# Supplementary Note: Residue Replacements in a Minibinder Against an FeS Cluster Biogenesis Domain-Containing Protein

The target is an FeS cluster biogenesis domain-containing protein from Bacillaceae; the sequence shown may be one domain of it. The binder is an 80-residue minibinder. Every structure and every binding outcome below is a prediction from modeled complexes, not a laboratory measurement.

Target sequence: MKVHFTELAKDQLDSYYNEHQQQAGLQLLYDTDGCGCSVDGVFILTIQDEQEHVDMELSSNYRPVGIESRHAVFLDEEMTVDFLPKYQTFMLKSDQQIINPRMRFVSRRENDGEET

Starting binder sequence: NSEEERERRRRKMARYYKRLIRRIKYKYYDPGLDEMVDYILESIDIVFELYVDGEISEDNIKNSVKRLLRILRKKAEENQ

Structure prediction before any mutation:
């Protein structure tokens, strides 16, 4: 299972990693809780946390990326993470489908990032 | 396949899917779905713009929008 980050996606994430001096890998998280939000049942991009049940690593051209293996059935074998400047959003896609056209990046560091 | 032709096809598809989403929202009559509906509509707009720009095929649209509608319908049913 592979994920490719576009240059725009890397640039956007590097901004965050440098500003917060973050070193942890990334996670594609299937968000079923919605965190009290009305939008759930989609994948989000987040920073890996030791408390998460990440048990599968994806091949990546950027930083390490993990998932929960039980969610692999909702994904494709080869995927791309892109960033769309016009919409200020990440996108998760494959050749067959757009898996999530508006994928949020949610930082769990301090949790203050969710607010802005 | 010119950009103008893809734009005409996009408008036809957009009317169809907007009507379907309105029917889901009406059938379940749940204000708690408003944010999810907005998210799905904005997501569909992005998929259609990629099509108009020639970046994805019409088959990709079908797969992508079907996935989004399944997510919306599942959420609507859970709220019942």
């Amino acid at each position: 299972m592979k994920v490719h980050f576009t240059e725009l996606a890397k640039d956007q994430l590097d901004s965050y990693y440098n500003e917060h001096q973050q070193q942890a890998g990334l996670q594609l998280l299937y968000d079923t809780d919605g965190c009290g939000c009305s939008v759930d049942g989609v994948f989000i991009l987040t920073i890996q946390d030791e408390q998460e049940h990440v048990d599968m690593e994806l091949s990546s051209n950027y930083r390490p990326v993990g998932i929960e293996s039980r969610h692999a059935v909702f994904l494709d074998e080869e995927m791309t993470v892109d960033f769309l400047p016009k919409y200020q959003t990440f996108m998760l896609k494959s050749d067959q489908q757009i898996i999530n056209p508006r994928m949020r990046f949610v930082s769990r560091r301090e949790n203050d990032g969710e607010e802005t | 396949n010119s950009e103008e032709e893809r734009e005409r096809r996009r408008r036809k598809m957009a009317r169809y899917y907007k009507r379907l989403i309105r029917r889901i929202k009406y059938k379940y009559y749940d204000p708690g779905l408003d944010e999810m509906v907005d998210y799905i509509l904005e997501s569909i707009d992005i998929v259609f713009e990629l099509y108009v720009d020639g970046e994805i095929s019409e088959d990709n649209i079908k797969n992508s929008v079907k996935r989004l509608l399944r997510i919306l319908r599942k959420k609507a049913e859970e709220n019942q």

The target's site combines strand residues, among them Val42, Met91, Ile98 and Asn100, with loop residues such as Ser38, Asp40, Lys86, Pro101 and Arg102. The binder covers it with helices 2 and 3. In the starting design, helix 2 sets Tyr39, Ile46 and Val47 against the target's nonpolar and loop surface, while binder Glu42 and Glu49 form salt bridges with target Arg102 and Lys86. On helix 3, binder Ser64 and Arg67 hydrogen-bond to the target backbone, and Lys75 pairs with target Asp40. Each design below is compared with the working design, the best so far.

## 1. Y39K + I71Y

The Y39K + I71Y variant, with one replacement on helix 2 and one on helix 3, is predicted to engage the target far less strongly than the starting design does. Tyr39 packs on target Val39, Val42 and Arg102 and hydrogen-bonds to Asn100 and the backbone of Arg102. Lys39 instead places a positive charge near the positive Arg102, and this repulsion probably contributes to the loss. Tyr71 leaves Val42, where Ile71 sat, for Cys37 and Ser38. The pair cannot be separated, and the starting design remains the working design.

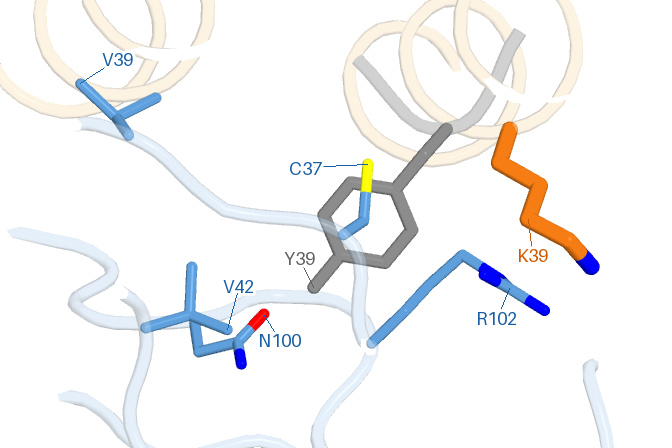
Close-up of Y39K, with the old side chain gray, the new one orange and target residues Cys37, Val39, Val42, Asn100 and Arg102 blue. Only one of the repeated predictions is pictured each time, with dashes for its possible hydrogen bonds; the text counts only contacts that most of the models share.

## 2. E55D + N79L

E55D lies in a loop and N79L on helix 3. There is reason to expect that E55D + N79L makes binding to the target stronger, by a plain margin in the prediction. Neither position has a steady target contact before or after the change. Elsewhere, binder Ile56 now packs on target Ile98, and binder Asn60 on Gln96. Those gains may be part of the improvement, but the contacts do not show how the replacements produce them, or which one matters. Both are carried forward in the new working design.

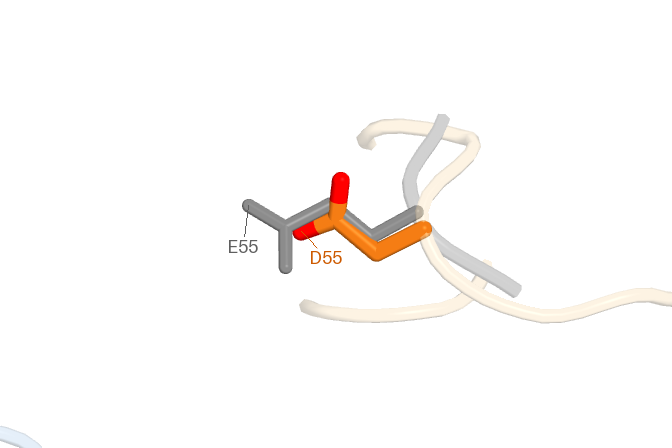
Close-up of E55D, where no target residue is close enough to be drawn.

## 3. S43I

With S43I tried on helix 2, binding to the target drops sharply, per the model. Ser43 is a small polar residue packed on target Pro101. With isoleucine there, the model no longer settles on a confident placement of the binder, so the new contacts cannot be read. The bulkier side chain may simply be too large for this spot. Ser43 stays in the working design.

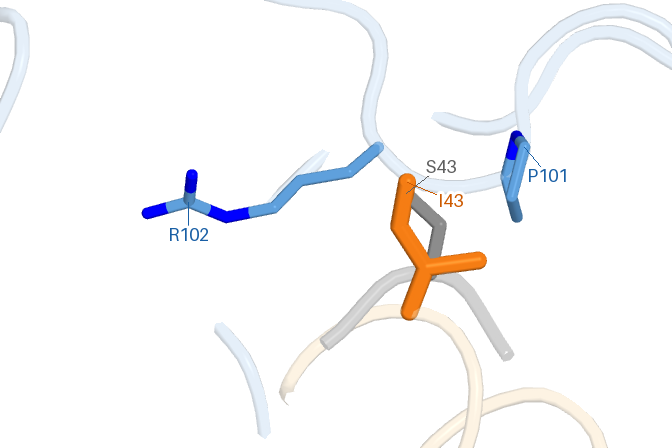
Close-up of S43I beside target residues Pro101 and Arg102.

## 4. R67F + I71V

Both replacements are on helix 3. In terms of binding the target, R67F + I71V presumably makes the binder far inferior to the working design. The Arg67 side chain hydrogen-bonds to the backbone of target Phe74 and Ile99 and packs on Ile99. Phe67 keeps only a marginal touch on Ile99, and a nonpolar ring cannot replace those hydrogen bonds, which likely accounts for some of the loss. Val71, smaller than isoleucine, has only slight contact with Asp40, Gly41 and Val42. The shares of the two changes are unknown, and neither is kept.

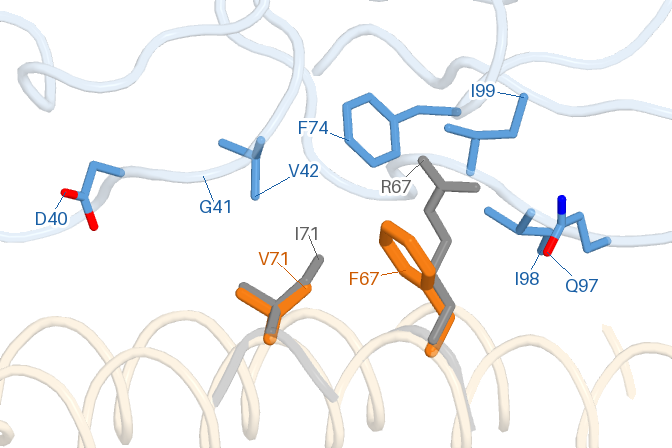
Close-up of R67F and I71V with target residues Asp40, Gly41, Val42, Phe74, Gln97, Ile98 and Ile99.

## 5. E35P

The E35P variant, altered on helix 2, is predicted to engage the target more strongly than the working design does. Glu35 packs on target Ser38 and hydrogen-bonds both to that residue and to its backbone. Pro35 keeps the packing but gives up the hydrogen bonds, and elsewhere binder Glu49 loses its hydrogen bond to target Tyr87. Judged by contacts alone, this should not help, so the gain remains unexplained. As the only replacement made here, E35P does own the result, and it joins the working design.

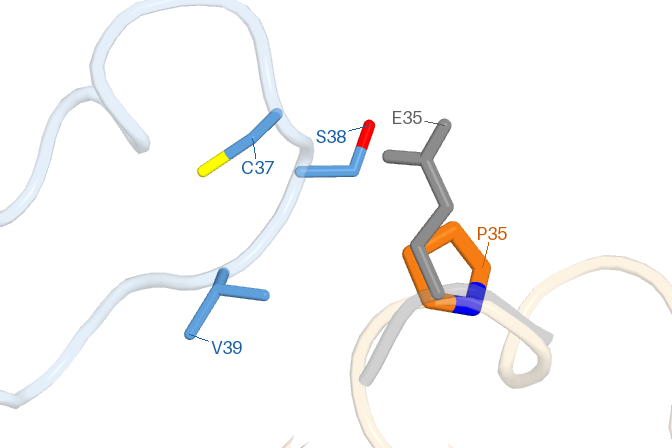
Close-up of E35P with target residues Cys37, Ser38 and Val39.

## 6. E42I + S43P

These replacements are neighbors on helix 2. There is reason to expect that E42I + S43P makes binding to the target much weaker. Glu42 packs on target Arg102 and forms a salt bridge with it; uncharged Ile42 cannot, and hardly meets that residue. Losing this charge pairing is a likely contributor. Pro43 packs on Pro101 and Arg102, yet binder Tyr39 loses its hydrogen bond to Asn100, and both Tyr39 and Ile46 lose their packing on Arg102. The model does not divide the blame, and the working design is unchanged.

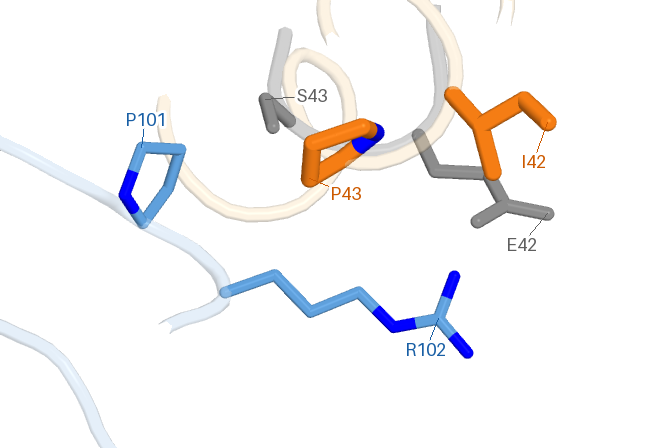
Close-up of S43P and E42I with target residues Pro101 and Arg102.

## 7. M36A

With M36A tried on helix 2, binding to the target drops a long way, per the model. Met36 packs on target Val39 and Asp40, whereas Ala36 has no steady contact with the target. The natural inference is that alanine is too short to fill the space methionine occupied. Because this is a lone replacement, the predicted loss belongs to it. Met36 is retained.

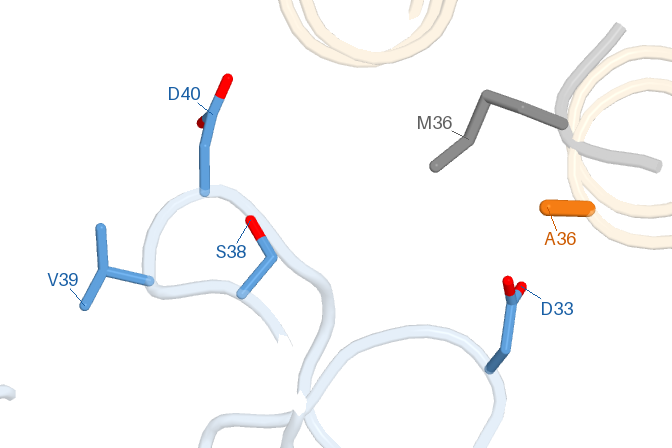
Close-up of M36A with target residues Asp33, Ser38, Val39 and Asp40.

## 8. S64I

In terms of binding the target, S64I, on helix 3, presumably makes the binder far inferior to the working design. The Ser64 side chain hydrogen-bonds to the backbone of target Ile98 and also packs on that residue. Ile64 keeps the packing but, being nonpolar, cannot make the hydrogen bond, a probable part of the cost. The effects reach helix 2 as well: binder Val47 and Leu50 lose their packing on Ile98, and Ile46 loses Pro101. Serine stays.

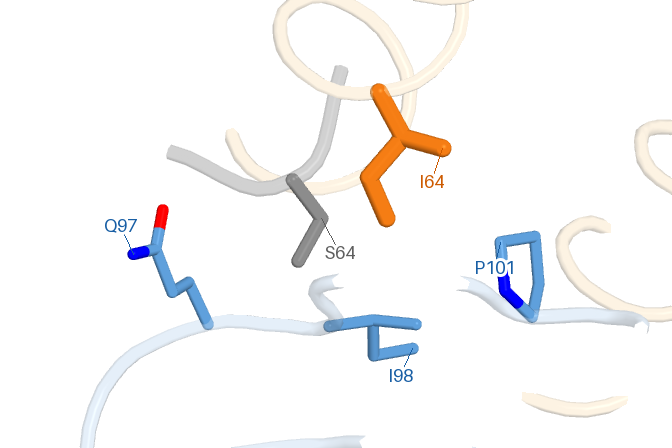
Close-up of S64I with target residues Gln97, Ile98 and Pro101.

## 9. P35L + E49Q

The P35L + E49Q variant, with both replacements on helix 2, is predicted to engage the target less strongly than the working design does. The contacts hardly move. Leu35 packs on target Ser38 just as Pro35 does, and Gln49 stays at the edge of Lys86 and Tyr87, as Glu49 was. Glutamine does lack the negative charge that suits Lys86, which may matter, but the contacts do not settle the question or separate the two changes. Pro35 and Glu49 remain.

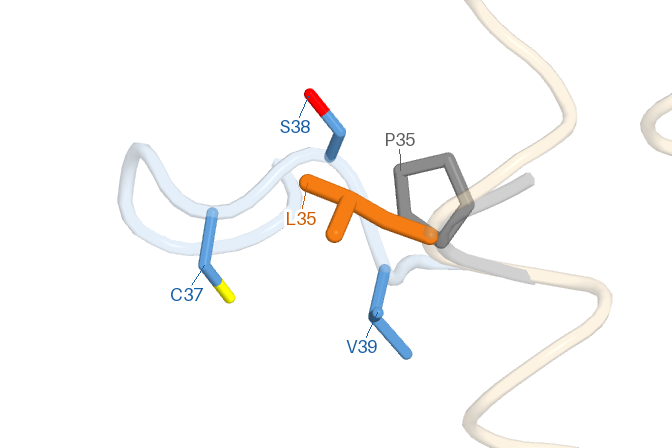
Close-up of P35L with target residues Cys37, Ser38 and Val39.

## 10. I71L

There is reason to expect that I71L, on helix 3, makes binding to the target much weaker. Ile71 packs on target Val42; Leu71 packs on Asp40 instead. Leucine is no smaller and no more polar than isoleucine, so the difference probably lies in its branching, which trades a nonpolar neighbor for a charged one. Binder Arg67 gains a hydrogen bond to Gln97, without rescuing the prediction. Isoleucine is kept.

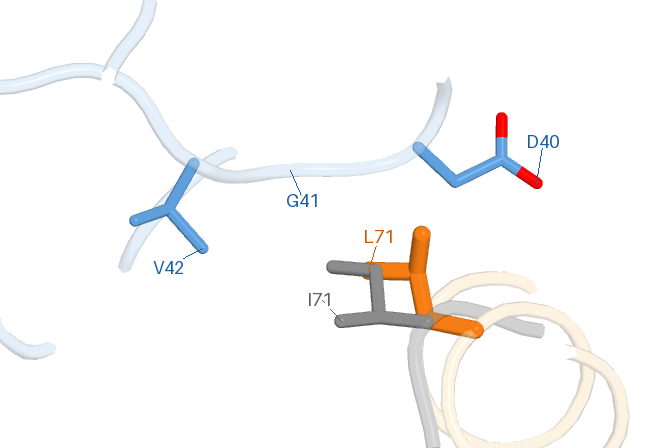
Close-up of I71L with target residues Asp40, Gly41 and Val42.

## 11. P35E + I46V

With P35E + I46V tried on helix 2, binding to the target falls heavily, per the model. Glu35 regains a hydrogen bond to target Ser38 and still packs there. Val46 packs on Tyr87, Pro101 and Arg102, the same residues as Ile46, though binder Leu50 loses its packing on Ile98. Valine is smaller than isoleucine and may fill the site less well. Restoring glutamate also reverses a replacement that was favorable on its own, so the effects stay mixed. Neither change is adopted.

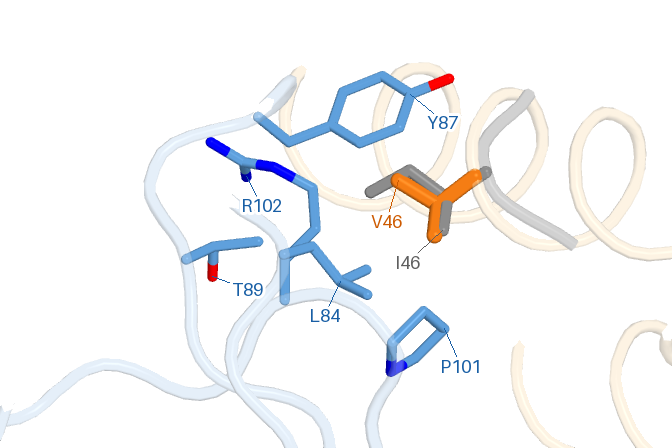
Close-up of I46V with target residues Leu84, Tyr87, Thr89, Pro101 and Arg102.

## 12. I56V

In terms of binding the target, I56V, in the loop before helix 3, presumably makes the binder far inferior to the working design. Both Ile56 and Val56 pack on target Ile98, and no other contact is seen to change. Valine is slightly smaller, so looser packing is plausible, but the listed contacts do not account for so large a predicted loss. Ile56 stays.

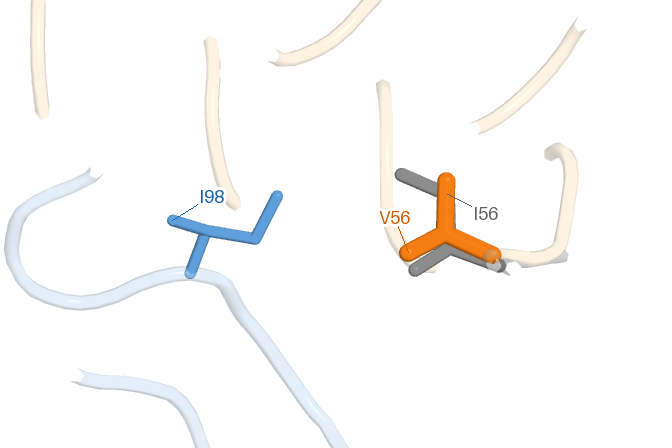
Close-up of I56V with target residue Ile98.

## 13. M36A + I46V

The M36A + I46V variant, altered twice on helix 2, is predicted to engage the target far less strongly than the working design does. Ala36 only grazes target Val39, where Met36 packs on Val39 and Asp40. Val46 again meets the same three residues as Ile46. The shortened side chain at position 36 is a likely contributor, since M36A is also strongly unfavorable alone; what I46V adds is not isolated. The working design stands.

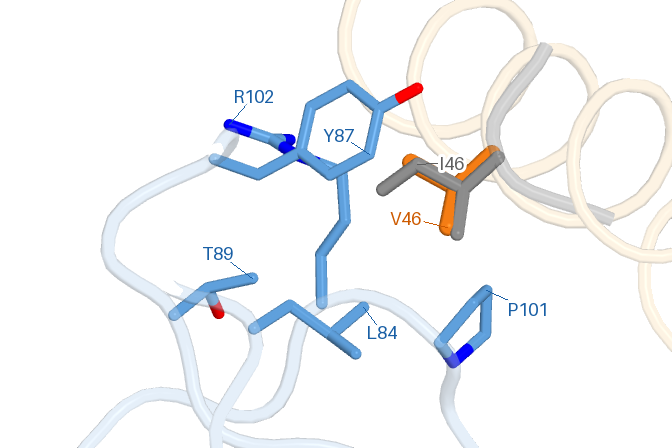
Close-up of I46V, from the design that also carries M36A, with target residues Leu84, Tyr87, Thr89, Pro101 and Arg102.

## 14. N60M + L68A

There is reason to expect that N60M + L68A, both on helix 3, makes binding to the target weaker. The Asn60 side chain hydrogen-bonds to the backbone of target Asp95 and packs on Gln96 and Gln97. Met60 cannot replace that hydrogen bond and lies only loosely along residues 94 to 98. Ala68 loses the packing of Leu68 on Pro101, presumably because it is too small. New hydrogen bonds from binder Ser43 to Arg102 and from Glu49 to Tyr87 do not make up the difference. Asn60 and Leu68 are retained.

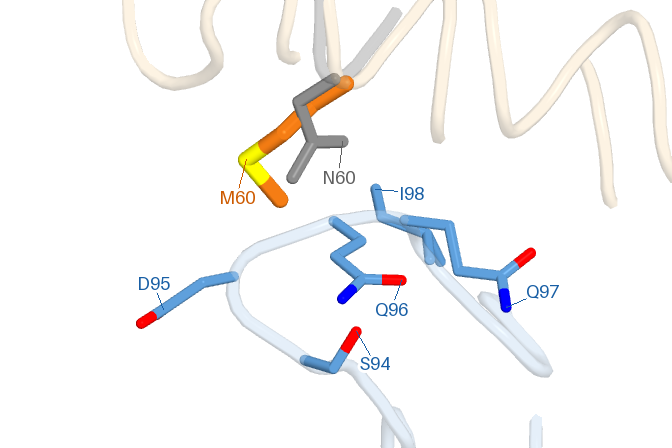
Close-up of N60M with target residues Ser94, Asp95, Gln96, Gln97 and Ile98.

## 15. I56L + D59F

With I56L in the loop and D59F on helix 3 tried together, binding to the target drops steeply, per the model. Leu56 still packs on target Ile98, and Phe59 stays as peripheral to Gln96 as Asp59 was. The visible losses are elsewhere: binder Asn63 and Arg67 lose hydrogen bonds to the backbone of Gln96 and Phe74, and Leu50 no longer packs on Ile98. These may explain some of the decline, but not which replacement causes it. Neither is kept.

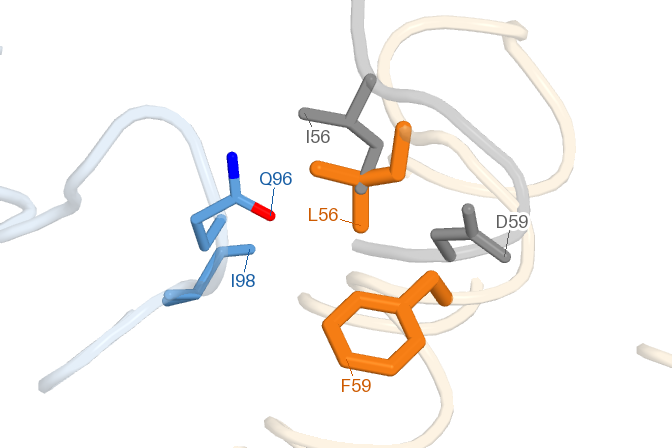
Close-up of D59F and I56L with target residues Gln96 and Ile98.

## 16. Y39T + N60Q

In terms of binding the target, Y39T + N60Q, on helices 2 and 3, presumably makes the binder far inferior to the working design. Thr39 packs only on target Val39, giving up Val42, Arg102 and the hydrogen bond to Asn100 that Tyr39 makes. Its smaller size is a likely reason. Gln60 still hydrogen-bonds to the target backbone, now at Ser94 rather than Asp95, and packs on Asp95, Gln96 and Gln97. The combined result cannot be assigned to either position, and both original residues stay.

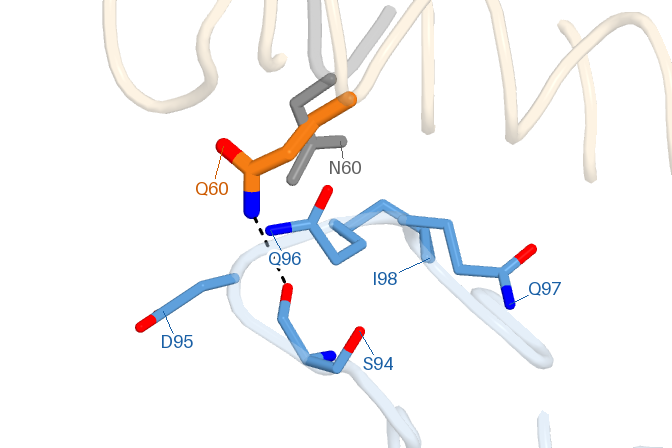
Close-up of N60Q with target residues Ser94, Asp95, Gln96, Gln97 and Ile98.

## The final design

The best design overall is the starting binder carrying E55D + N79L and E35P. It is predicted to bind far more strongly than the start, with a confidently modeled interface.

Final binder sequence: NSEEERERRRRKMARYYKRLIRRIKYKYYDPGLDPMVDYILESIDIVFELYVDGDISEDNIKNSVKRLLRILRKKAEELQ

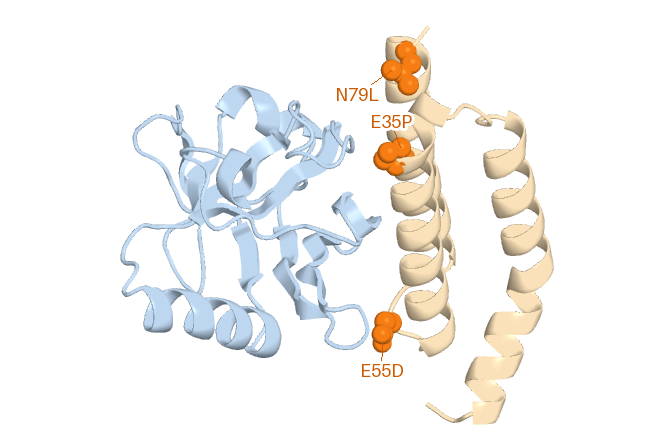
The whole final complex, with the target pale blue, the binder pale orange and the side chains that differ from the start shown as orange spheres.

## What this target wants from a binder

The predictions favor a binder that fits closely against the nonpolar parts of the site and meets its polar edges with matching groups. The clearest lessons come from single replacements. Position 36 needs a long nonpolar side chain such as methionine to reach target Val39 and Asp40. Position 43 favors small serine over isoleucine beside Pro101, and position 64 favors serine, which can hydrogen-bond to the backbone of Ile98. Positions 56 and 71 both favor isoleucine: even valine at 56 or leucine at 71 is costly. At position 35, proline is preferred to glutamate, for reasons the contacts do not reveal.

Other lessons are more tentative, because the replacements came in pairs. Tyrosine at 39, glutamate at 42, isoleucine at 46, asparagine at 60, arginine at 67 and leucine at 68 all appear worth keeping, as every design that changed one of them lost predicted binding. Likewise, the benefit of E55D + N79L belongs to the pair.

The predictions advise against placing positive charge near Arg102, removing the negative partner that Arg102 has in Glu42, giving up side-chain hydrogen bonds to the target backbone, and trimming nonpolar side chains that pack on the target. They also caution that preserved contacts do not guarantee preserved binding: several replacements that touch the same target residues as before still come with a weaker prediction.